# Side-chain requirements of a minibinder against L-threonylcarbamoyladenylate synthase

An exposed strand edge offers a binder backbone hydrogen bonds, but these must be won from water, and the neighbouring side chains must also be accommodated. On L-threonylcarbamoyladenylate synthase from the Parcubacteria group, such an edge lies beside a helix that mixes nonpolar and charged residues. The problem was to match both surfaces with a 68-residue minibinder. All structures and binding outcomes described here were predicted, and none was measured.

Target sequence (possibly a single domain): MEKTAVRILRHSGVGILPTDTIYGIVGSALSRKAVQRIYRLRRRNAKKPMIILVHGISDLEQFGVLLDKKIERKLREFWPGRTSIIFPCHAKKFSYLHRGTKTLAFRVPKPKKLRELLRVSGPLVAPSANREGMPPAKSIREARRYFGNKVDFYVDGGRIDRKPSSVLDFRGGKMKIIRK

Starting binder: DDDDGVIYAVTKDGDLIKVYPDPDNDDDDEDNKTYRYTVLGDPRSMILNKKTYLRLKKEWKEYEKENQ

The predicted pose of the binder on its target:
């Protein structure tokens, strides 16, 4: 099942995927087409970046995040885990992701199966599966009320009744809490 | 080649799949149909929209023909 979802995602598809926090509406972070489609489907503020799930800390480097051993050690205090962390991202080629804010938020998720999916799919944008201002979907039944046949797939992971990830900001060289 | 819209196939990844019209979809519009996708040995399922189903169906037919 994950192999077919990954194939759809690698061809700029968009789907609903259970995570360790919430159901996400996901697409390849490396696909402008998929990212744009998710903004339309969510009716998301075009200036608000989406959280990016990655397989591991080293994946941040492809987005222009400079890592040293001190930073990596600090990130390992939170990752793998349920914390998203904000970094500077100034590259113009990533404007479709940072949306002018010059920042991106990343998370290395806790479940091993989800990290293995990410190793093969590459990085995924993964905002909550809902329309802007509405409650996050806790099941594919709820997600289908938002998105119907306008997404390519739904993976049924049962009911997920958890909070979204915590958000920290690392732009000043220290972790600052943005969302608990 | 559709027996009541049910497809059994082996994917190129070696998965034995069953794909059938989504019983939980009550939309009568042909363009809004969805399909349930299951893999032998996996208790979870996936729901596909029609566009994605048709693309994957073409891939399954092409793979089957190449390995006849």
């Amino acid at each position: 099942m994950e192999k077919t979802a990954v194939r759809i995602l690698r061809h700029s598809g968009v789907g609903i995927l259970p995570t360790d926090t919430i159901y996400g509406i996901v697409g390849s972070a490396l696909s402008r087409k998929a990212v744009q489609r998710i903004y339309r489907l969510r009716r998301r503020n075009a200036k608000k970046p989406m959280i990016i799930l990655v397989h591991g800390i080293s994946d941040l480097e492809q987005f222009g995040v400079l890592l040293d051993k001190k930073i990596e050690r600090k990130l390992r205090e939170f990752w793998p885990g349920r914390t998203s962390i904000i970094f500077p991202c100034h590259a113009k080629k990533f404007s479709y992701l940072h949306r002018g804010t010059k920042t991106l938020a990343f998370r290395v998720p806790k479940p091993k199966k989800l990290r293995e999916l990410l190793r093969v799919s590459g990085p995924l944008v993964a905002p909550s599966a809902n329309r802007e201002g509405m409650p996050p979907a806790k099941s594919i039944r709820e997600a289908r009320r938002y998105f119907g046949n306008k997404v390519d797939f739904y993976v049924d992971g049962g009911r997920i009744d958890r909070k979204p990830s915590s958000v920290l900001d690392f732009r000043g060289g220290k972790m600052k809490i943005i969302r608990k | 080649d559709d027996d009541d819209g049910v497809i059994y196939a082996v994917t190129k990844d070696g998965d034995l799949i069953k794909v059938y019209p989504d019983p939980d979809n009550d939309d009568d519009d042909e363009d809004n149909k969805t399909y349930r996708y299951t893999v032998l040995g996996d208790p979870r399922s996936m729901i596909l929209n029609k566009k994605t189903y048709l693309r994957l169906k073409k891939e399954w037919k092409e793979y089957e023909k190449e390995n006849q």

In the starting model, the binder's fourth strand paired with the target's backbone at D152, Y154 and D156. Binder M46 rested against target M1, T4, F153 and V155, while the binder's helix met target T4, R7 and I8. Each design was made from, and compared with, the best one so far, called the reference. Mutations always refer to the binder.

## 1. D1N and L40E

D1N and L40E altered loop residues that had no steady contact with the target. With both mutations, the binder was predicted to bind more strongly, and it became the reference. Neither new side chain engaged the target. Elsewhere, binder D15 gained a salt bridge to target K3 while binder D13 lost its bridge to target R7. These contacts did not clearly explain the gain.

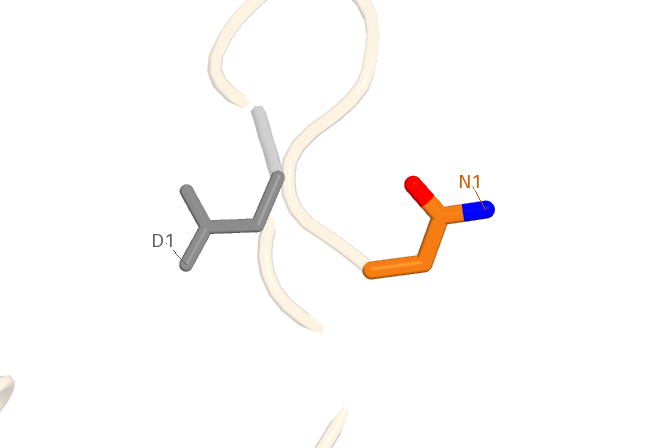
D1N, with the old binder laid onto the new pose, the old side chain gray and the new one orange; target residues, blue in the close-ups, are too distant to appear here. Each close-up shows one of several predicted models, with close polar atoms joined by dashes; the description keeps to bonds found in a majority of the models.

## 2. L48V

L48V shortened a fourth-strand leucine that only grazed target I8, D152 and F153. Introducing it lowered predicted binding. Valine no longer reached target I8, and binder T52 lost its packing against target D152. The longer leucine may have supported the neighbouring contacts.

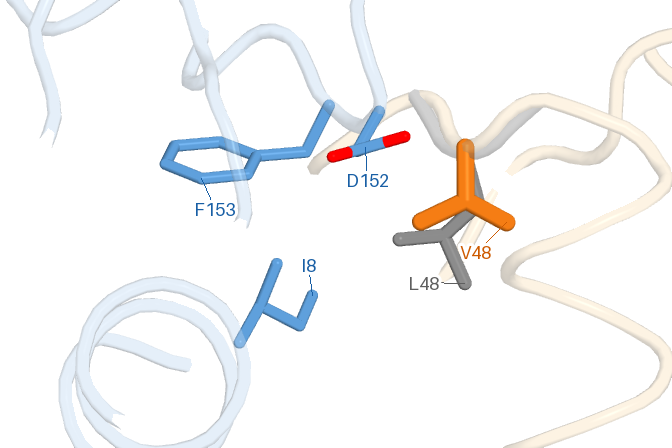
L48V beside target I8, D152 and F153.

## 3. R44M and M46I

R44M removed a loop salt bridge to target E2, and M46I replaced the methionine lying against target M1, T4, F153 and V155. The pair greatly weakened the predicted interaction, and no reliable complex emerged. Either the lost charge or the exchange of flexible methionine for β-branched isoleucine could have been responsible.

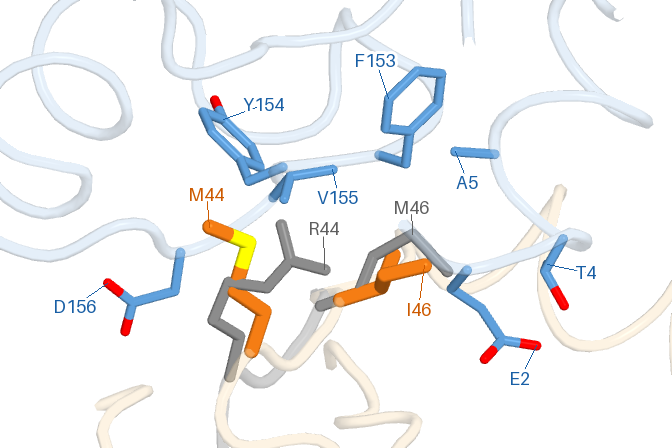
M46I and R44M near target E2, T4, A5, F153 and V155.

## 4. D13E

D13E lengthened a loop aspartate that leaned on target K3. On this prediction, binding was about the same, and the reference stood. Glutamate kept that packing, hydrogen-bonded to target K3 through its backbone and formed a salt bridge with target R7. Such exposed polar contacts perhaps did little more than replace water.

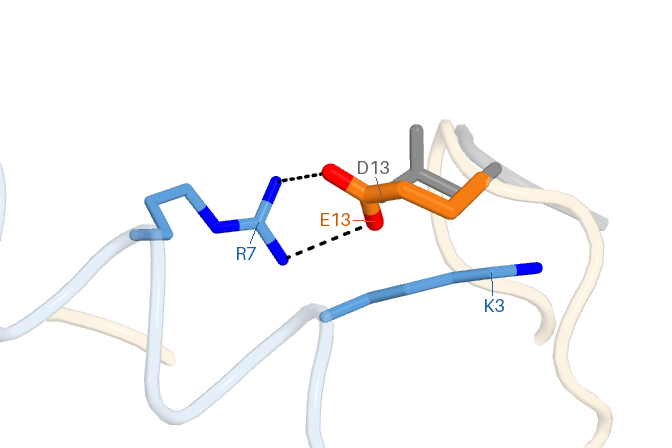
D13E with target K3 and R7.

## 5. D42T and I47Y

D42T neutralized a loop residue that touched target M1 and lay near the like-charged target E2. I47Y enlarged a fourth-strand residue resting on target I140, R144 and Y154. With both included, the binder fell far below the reference in predicted binding. Tyrosine kept the same partners and backbone pairing, whereas threonine scarcely reached target M1. These modest changes left the size of the loss unexplained.

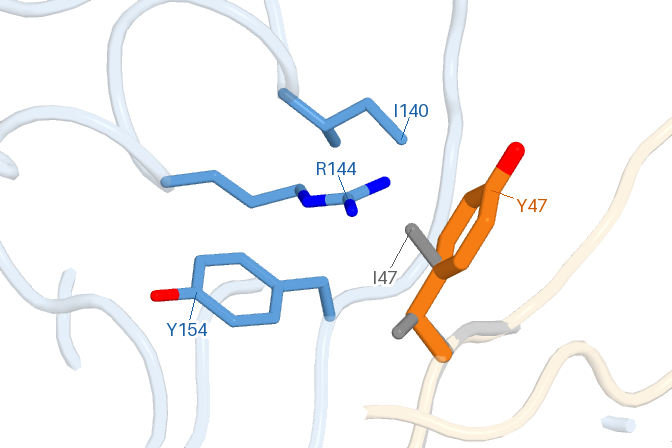
I47Y against target I140, R144 and Y154.

## 6. Y37L

Y37L replaced a third-strand tyrosine that contacted target M1 and T4 and hydrogen-bonded to the latter. So mutated, the binder was expected to bind more strongly, and it became the reference. Leucine retained only target M1, while binder D13 gained a backbone hydrogen bond to target K3 and a salt bridge to target R7. The smaller side chain may have let the target's helix settle more favorably.

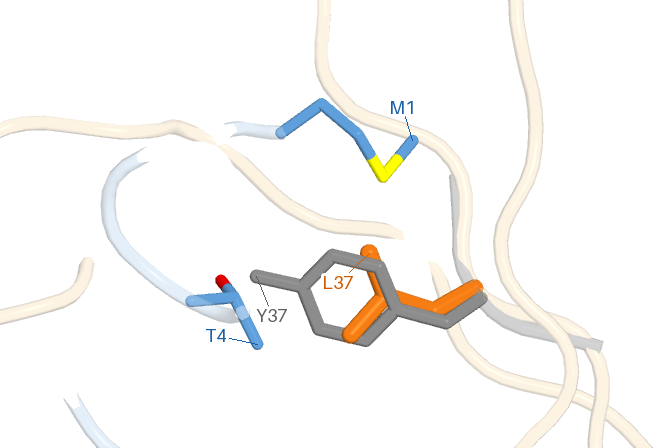
Y37L next to target M1 and T4.

## 7. N49M and E59N

N49M replaced a fourth-strand asparagine hydrogen-bonded to target N149, V151 and D152, and E59N removed the helix's salt bridge to target R7. Introducing them sharply lowered predicted binding. Methionine kept the backbone pairing with target D152 and reached target Y154, but could not reproduce the amide's hydrogen bonds. Binder N59 found no steady partner. Both losses plausibly contributed.

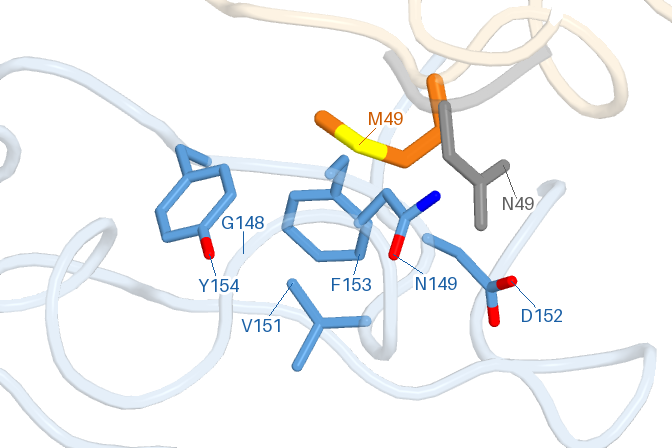
N49M among target N149, V151, D152 and Y154.

## 8. K12L and L48D

K12L changed a first-strand lysine that lay against target R7 despite their shared charge. L48D made acidic the leucine skirting target I8, D152 and F153. The predicted interaction was far weaker, with no dependable docking arrangement. A carboxylate beside nonpolar residues and another aspartate was the likelier cause, although it was not tested alone.

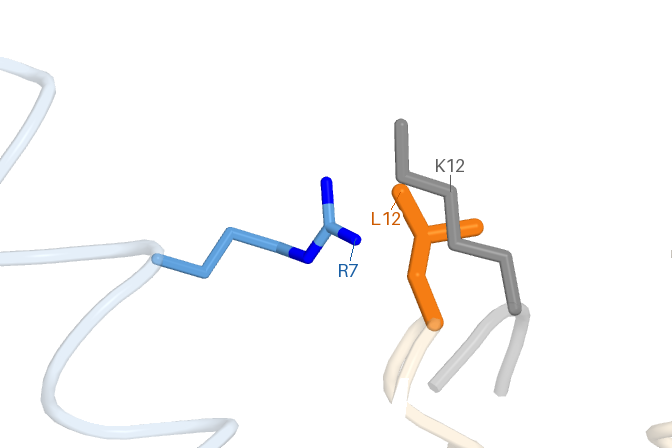
K12L near target R7, with the variant laid onto the earlier design's pose.

## 9. L37V and R44H

L37V shortened the leucine touching target M1. R44H replaced the arginine that also touched M1, paired with target E2 and lay near target K113. On this prediction, binding was weaker. Valine lost steady contact, and histidine only brushed target M1, D156 and G157, forming no salt bridge. Both side chains appeared too short for their former partners.

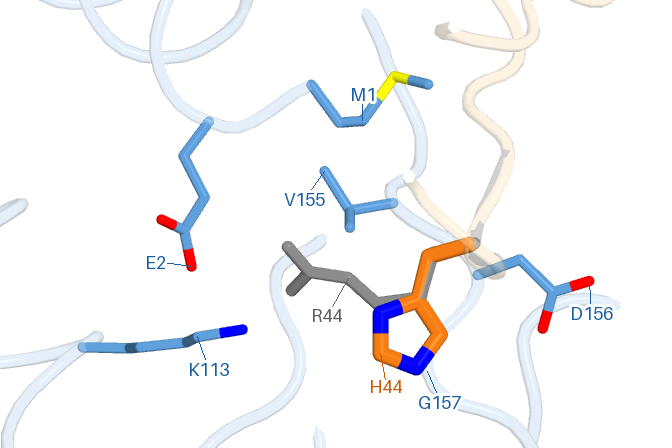
R44H near target M1, E2, D156 and G157.

## 10. D22T and L37Y

D22T removed a loop salt bridge to target R144, and L37Y restored tyrosine where leucine had met target M1. With these included, the binder trailed the reference badly in predicted binding. Threonine made no steady contact, and tyrosine hardly touched target M1 and T4. Binder D24 took over the bridge to target R144, so the returning tyrosine, already disfavored in design 6, may have carried part of the cost.

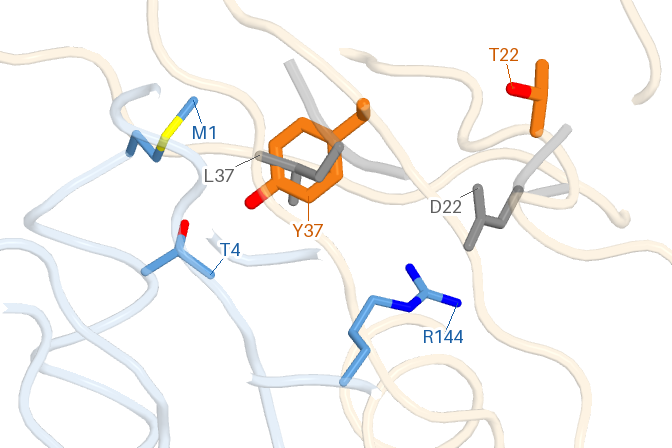
L37Y and D22T with target M1, T4 and R144.

## 11. D42E and R44K

D42E lengthened the loop aspartate near target E2, and R44K replaced the arginine bridging to that glutamate. Thus altered, the binder was predicted to bind less strongly. Binder E42 hydrogen-bonded to the backbone of target M1 but remained near E2. Lysine touched target M1 without forming the salt bridge, which suggested that arginine's reach and geometry mattered as well as its charge.

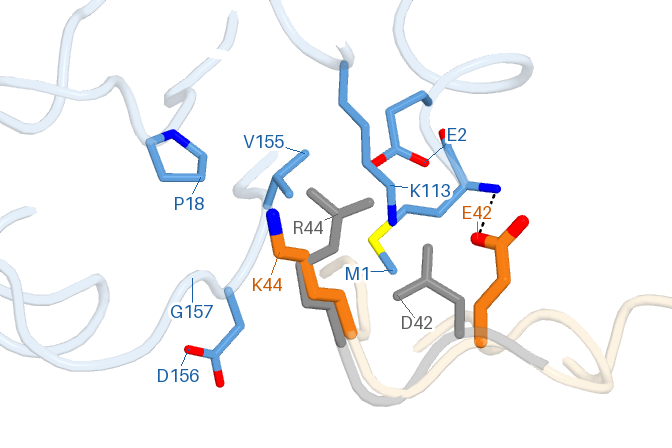
R44K and D42E near target M1, E2 and K113.

## 12. L48N

L48N placed an amide at the fourth-strand position bordering target I8, D152 and F153. Introducing it lowered predicted binding severely, and no credible complex was obtained. As a lone mutation, it showed that a polar residue here was sufficient for a large predicted loss. Leucine probably stabilized the binder's local structure or sheltered the strand pairing from water.

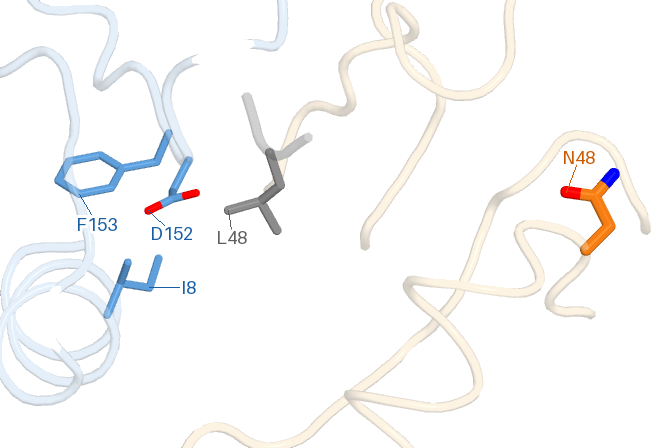
L48N near target I8, D152 and F153, with the variant laid onto the earlier design's pose.

## 13. I47T and L56G

I47T reduced the strand residue covering target I140, R144 and Y154, while L56G removed a helix side chain lying on target R7 and I8. Together they markedly weakened the modelled interaction. Threonine kept only its packing and backbone pairing with target Y154, and glycine made no steady contact. Nonpolar contact was lost at both sites, and glycine may also have loosened the binder's helix.

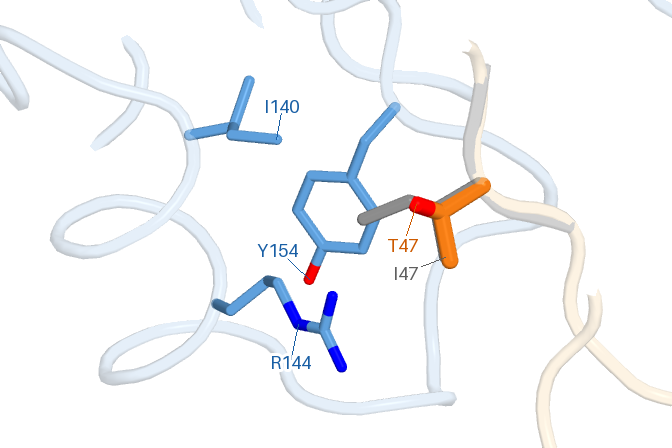
I47T beside target I140, R144 and Y154.

## 14. K12Y and R55F

K12Y replaced the lysine pressed against target R7, and R55F replaced a helix arginine that just reached target H11. On this prediction, binding was stronger, and the design became the reference. Tyrosine made only glancing contact with target R7, while phenylalanine settled against target H11. Relief of charge repulsion and new aromatic packing were both plausible causes, but could not be separated.

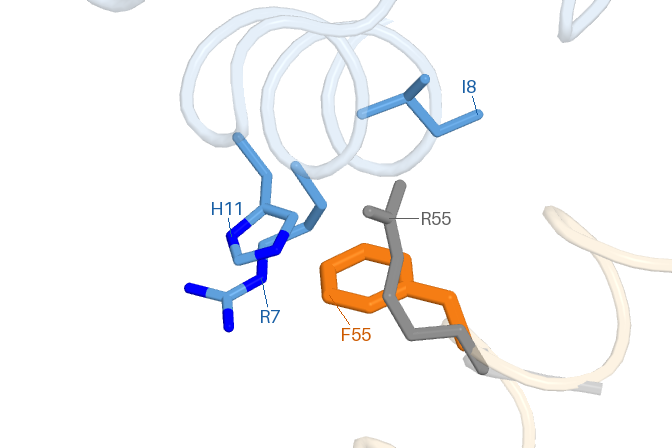
R55F with target R7, I8 and H11.

## 15. D15R and E59D

D15R reversed the charge of a second-strand residue paired with target K3, and E59D shortened the glutamate paired with target R7. With both present, the binder was expected to underperform the reference. Aspartate preserved the bridge to target R7, whereas arginine had no steady partner. The lost pairing with target K3 was therefore the more evident liability.

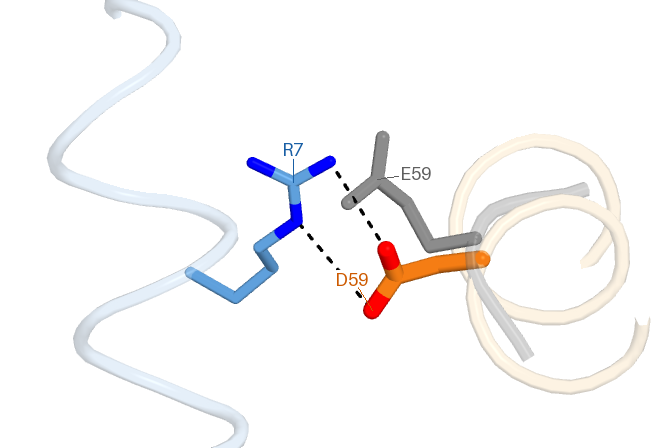
E59D facing target R7.

## 16. D42I and L48T

D42I removed the loop charge near target E2, and L48T changed the leucine at the margin of target I8, D152 and F153. The mutated binder was predicted to bind far less strongly and could not be placed with confidence. This matched the other polar replacements of binder L48, although a contribution from D42I remained possible.

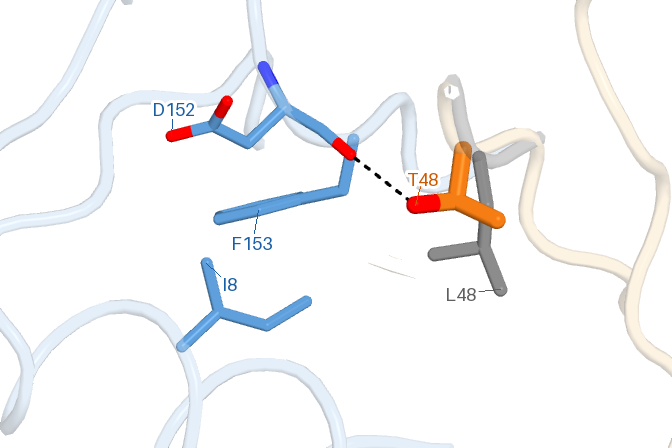
L48T near target I8, D152 and F153.

## 17. D42R and I47D

D42R reversed the charge near target E2, and I47D replaced the isoleucine now resting only on target Y154. Introducing them lowered predicted binding. Aspartate kept the strand pairing and formed a salt bridge with target R144. However, binder R42 scarcely met target E2, and binder R44 lost its contacts with target M1 and E2. The new bridge apparently did not repay these losses.

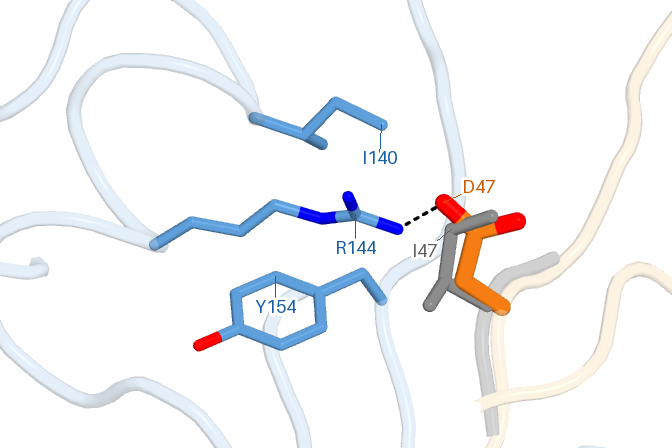
I47D with target I140, R144 and Y154.

## 18. M46F and N49T

M46F enlarged the methionine seated on target M1, T4, A5 and F153. N49T replaced the asparagine hydrogen-bonded to target N149, V151 and D152. The combination greatly weakened the predicted interaction. Phenylalanine retained methionine's partners and added target V155, but threonine lost the hydrogen bonds, including the backbone pairing with target D152. Fraying at this end of the strand seemed likely, though a poor fit of the ring could not be excluded.

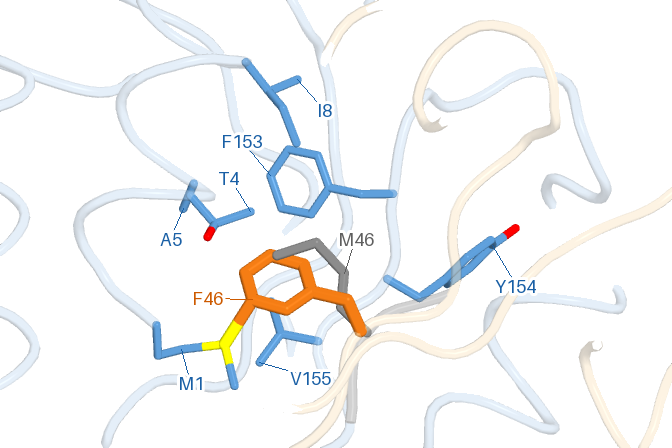
M46F among target M1, T4, A5, F153 and V155.

## The final design and what the site favored

Design 14 was the best overall, carrying D1N, K12Y, Y37L, L40E and R55F. Its interface was modelled with confidence, and its predicted binding far exceeded that of the starting binder.

Final binder: NDDDGVIYAVTYDGDLIKVYPDPDNDDDDEDNKTYRLTVEGDPRSMILNKKTYLFLKKEWKEYEKENQ

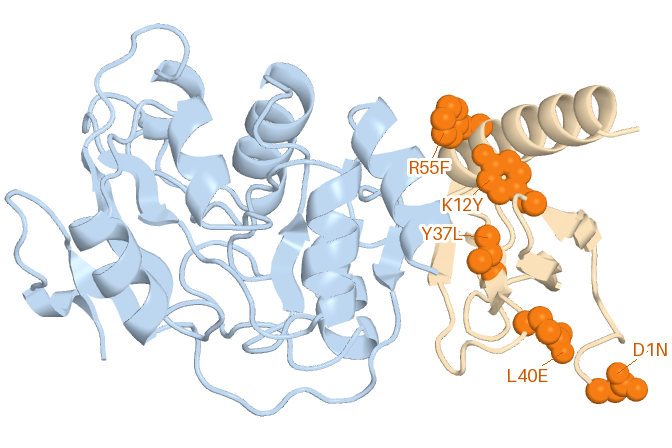
The final complex, with the target pale blue, the binder pale orange and side chains that differ from the start as orange spheres.

The predictions favored an intact fourth strand, with binder S45, I47 and N49 paired to the backbone of target D156, Y154 and D152. Along it, they favored methionine at 46 against target F153 and the first helix, isoleucine at 47 over target Y154, and asparagine at 49 for its hydrogen bonds. Binder L48 was important despite its slight contact. Around the strand, the preferred binder had leucine at 37 on target M1, leucine at 56 on target T4 and I8, and aromatic residues at 12 and 55 near target R7 and H11. Its charges were largely complementary: binder D13 and D15 met target K3, binder E59 met target R7, binder D22 met target R144, and binder R44 met target E2.

The evidence was most direct at binder positions 37 and 48, since the other preferences rested largely on paired mutations. The predictions argued against tyrosine at 37 and a shorter or polar residue at 48. More tentatively, they disfavored replacing binder R44 or N49, placing positive charge near target K3 or R7, and giving up nonpolar packing for an exposed salt bridge.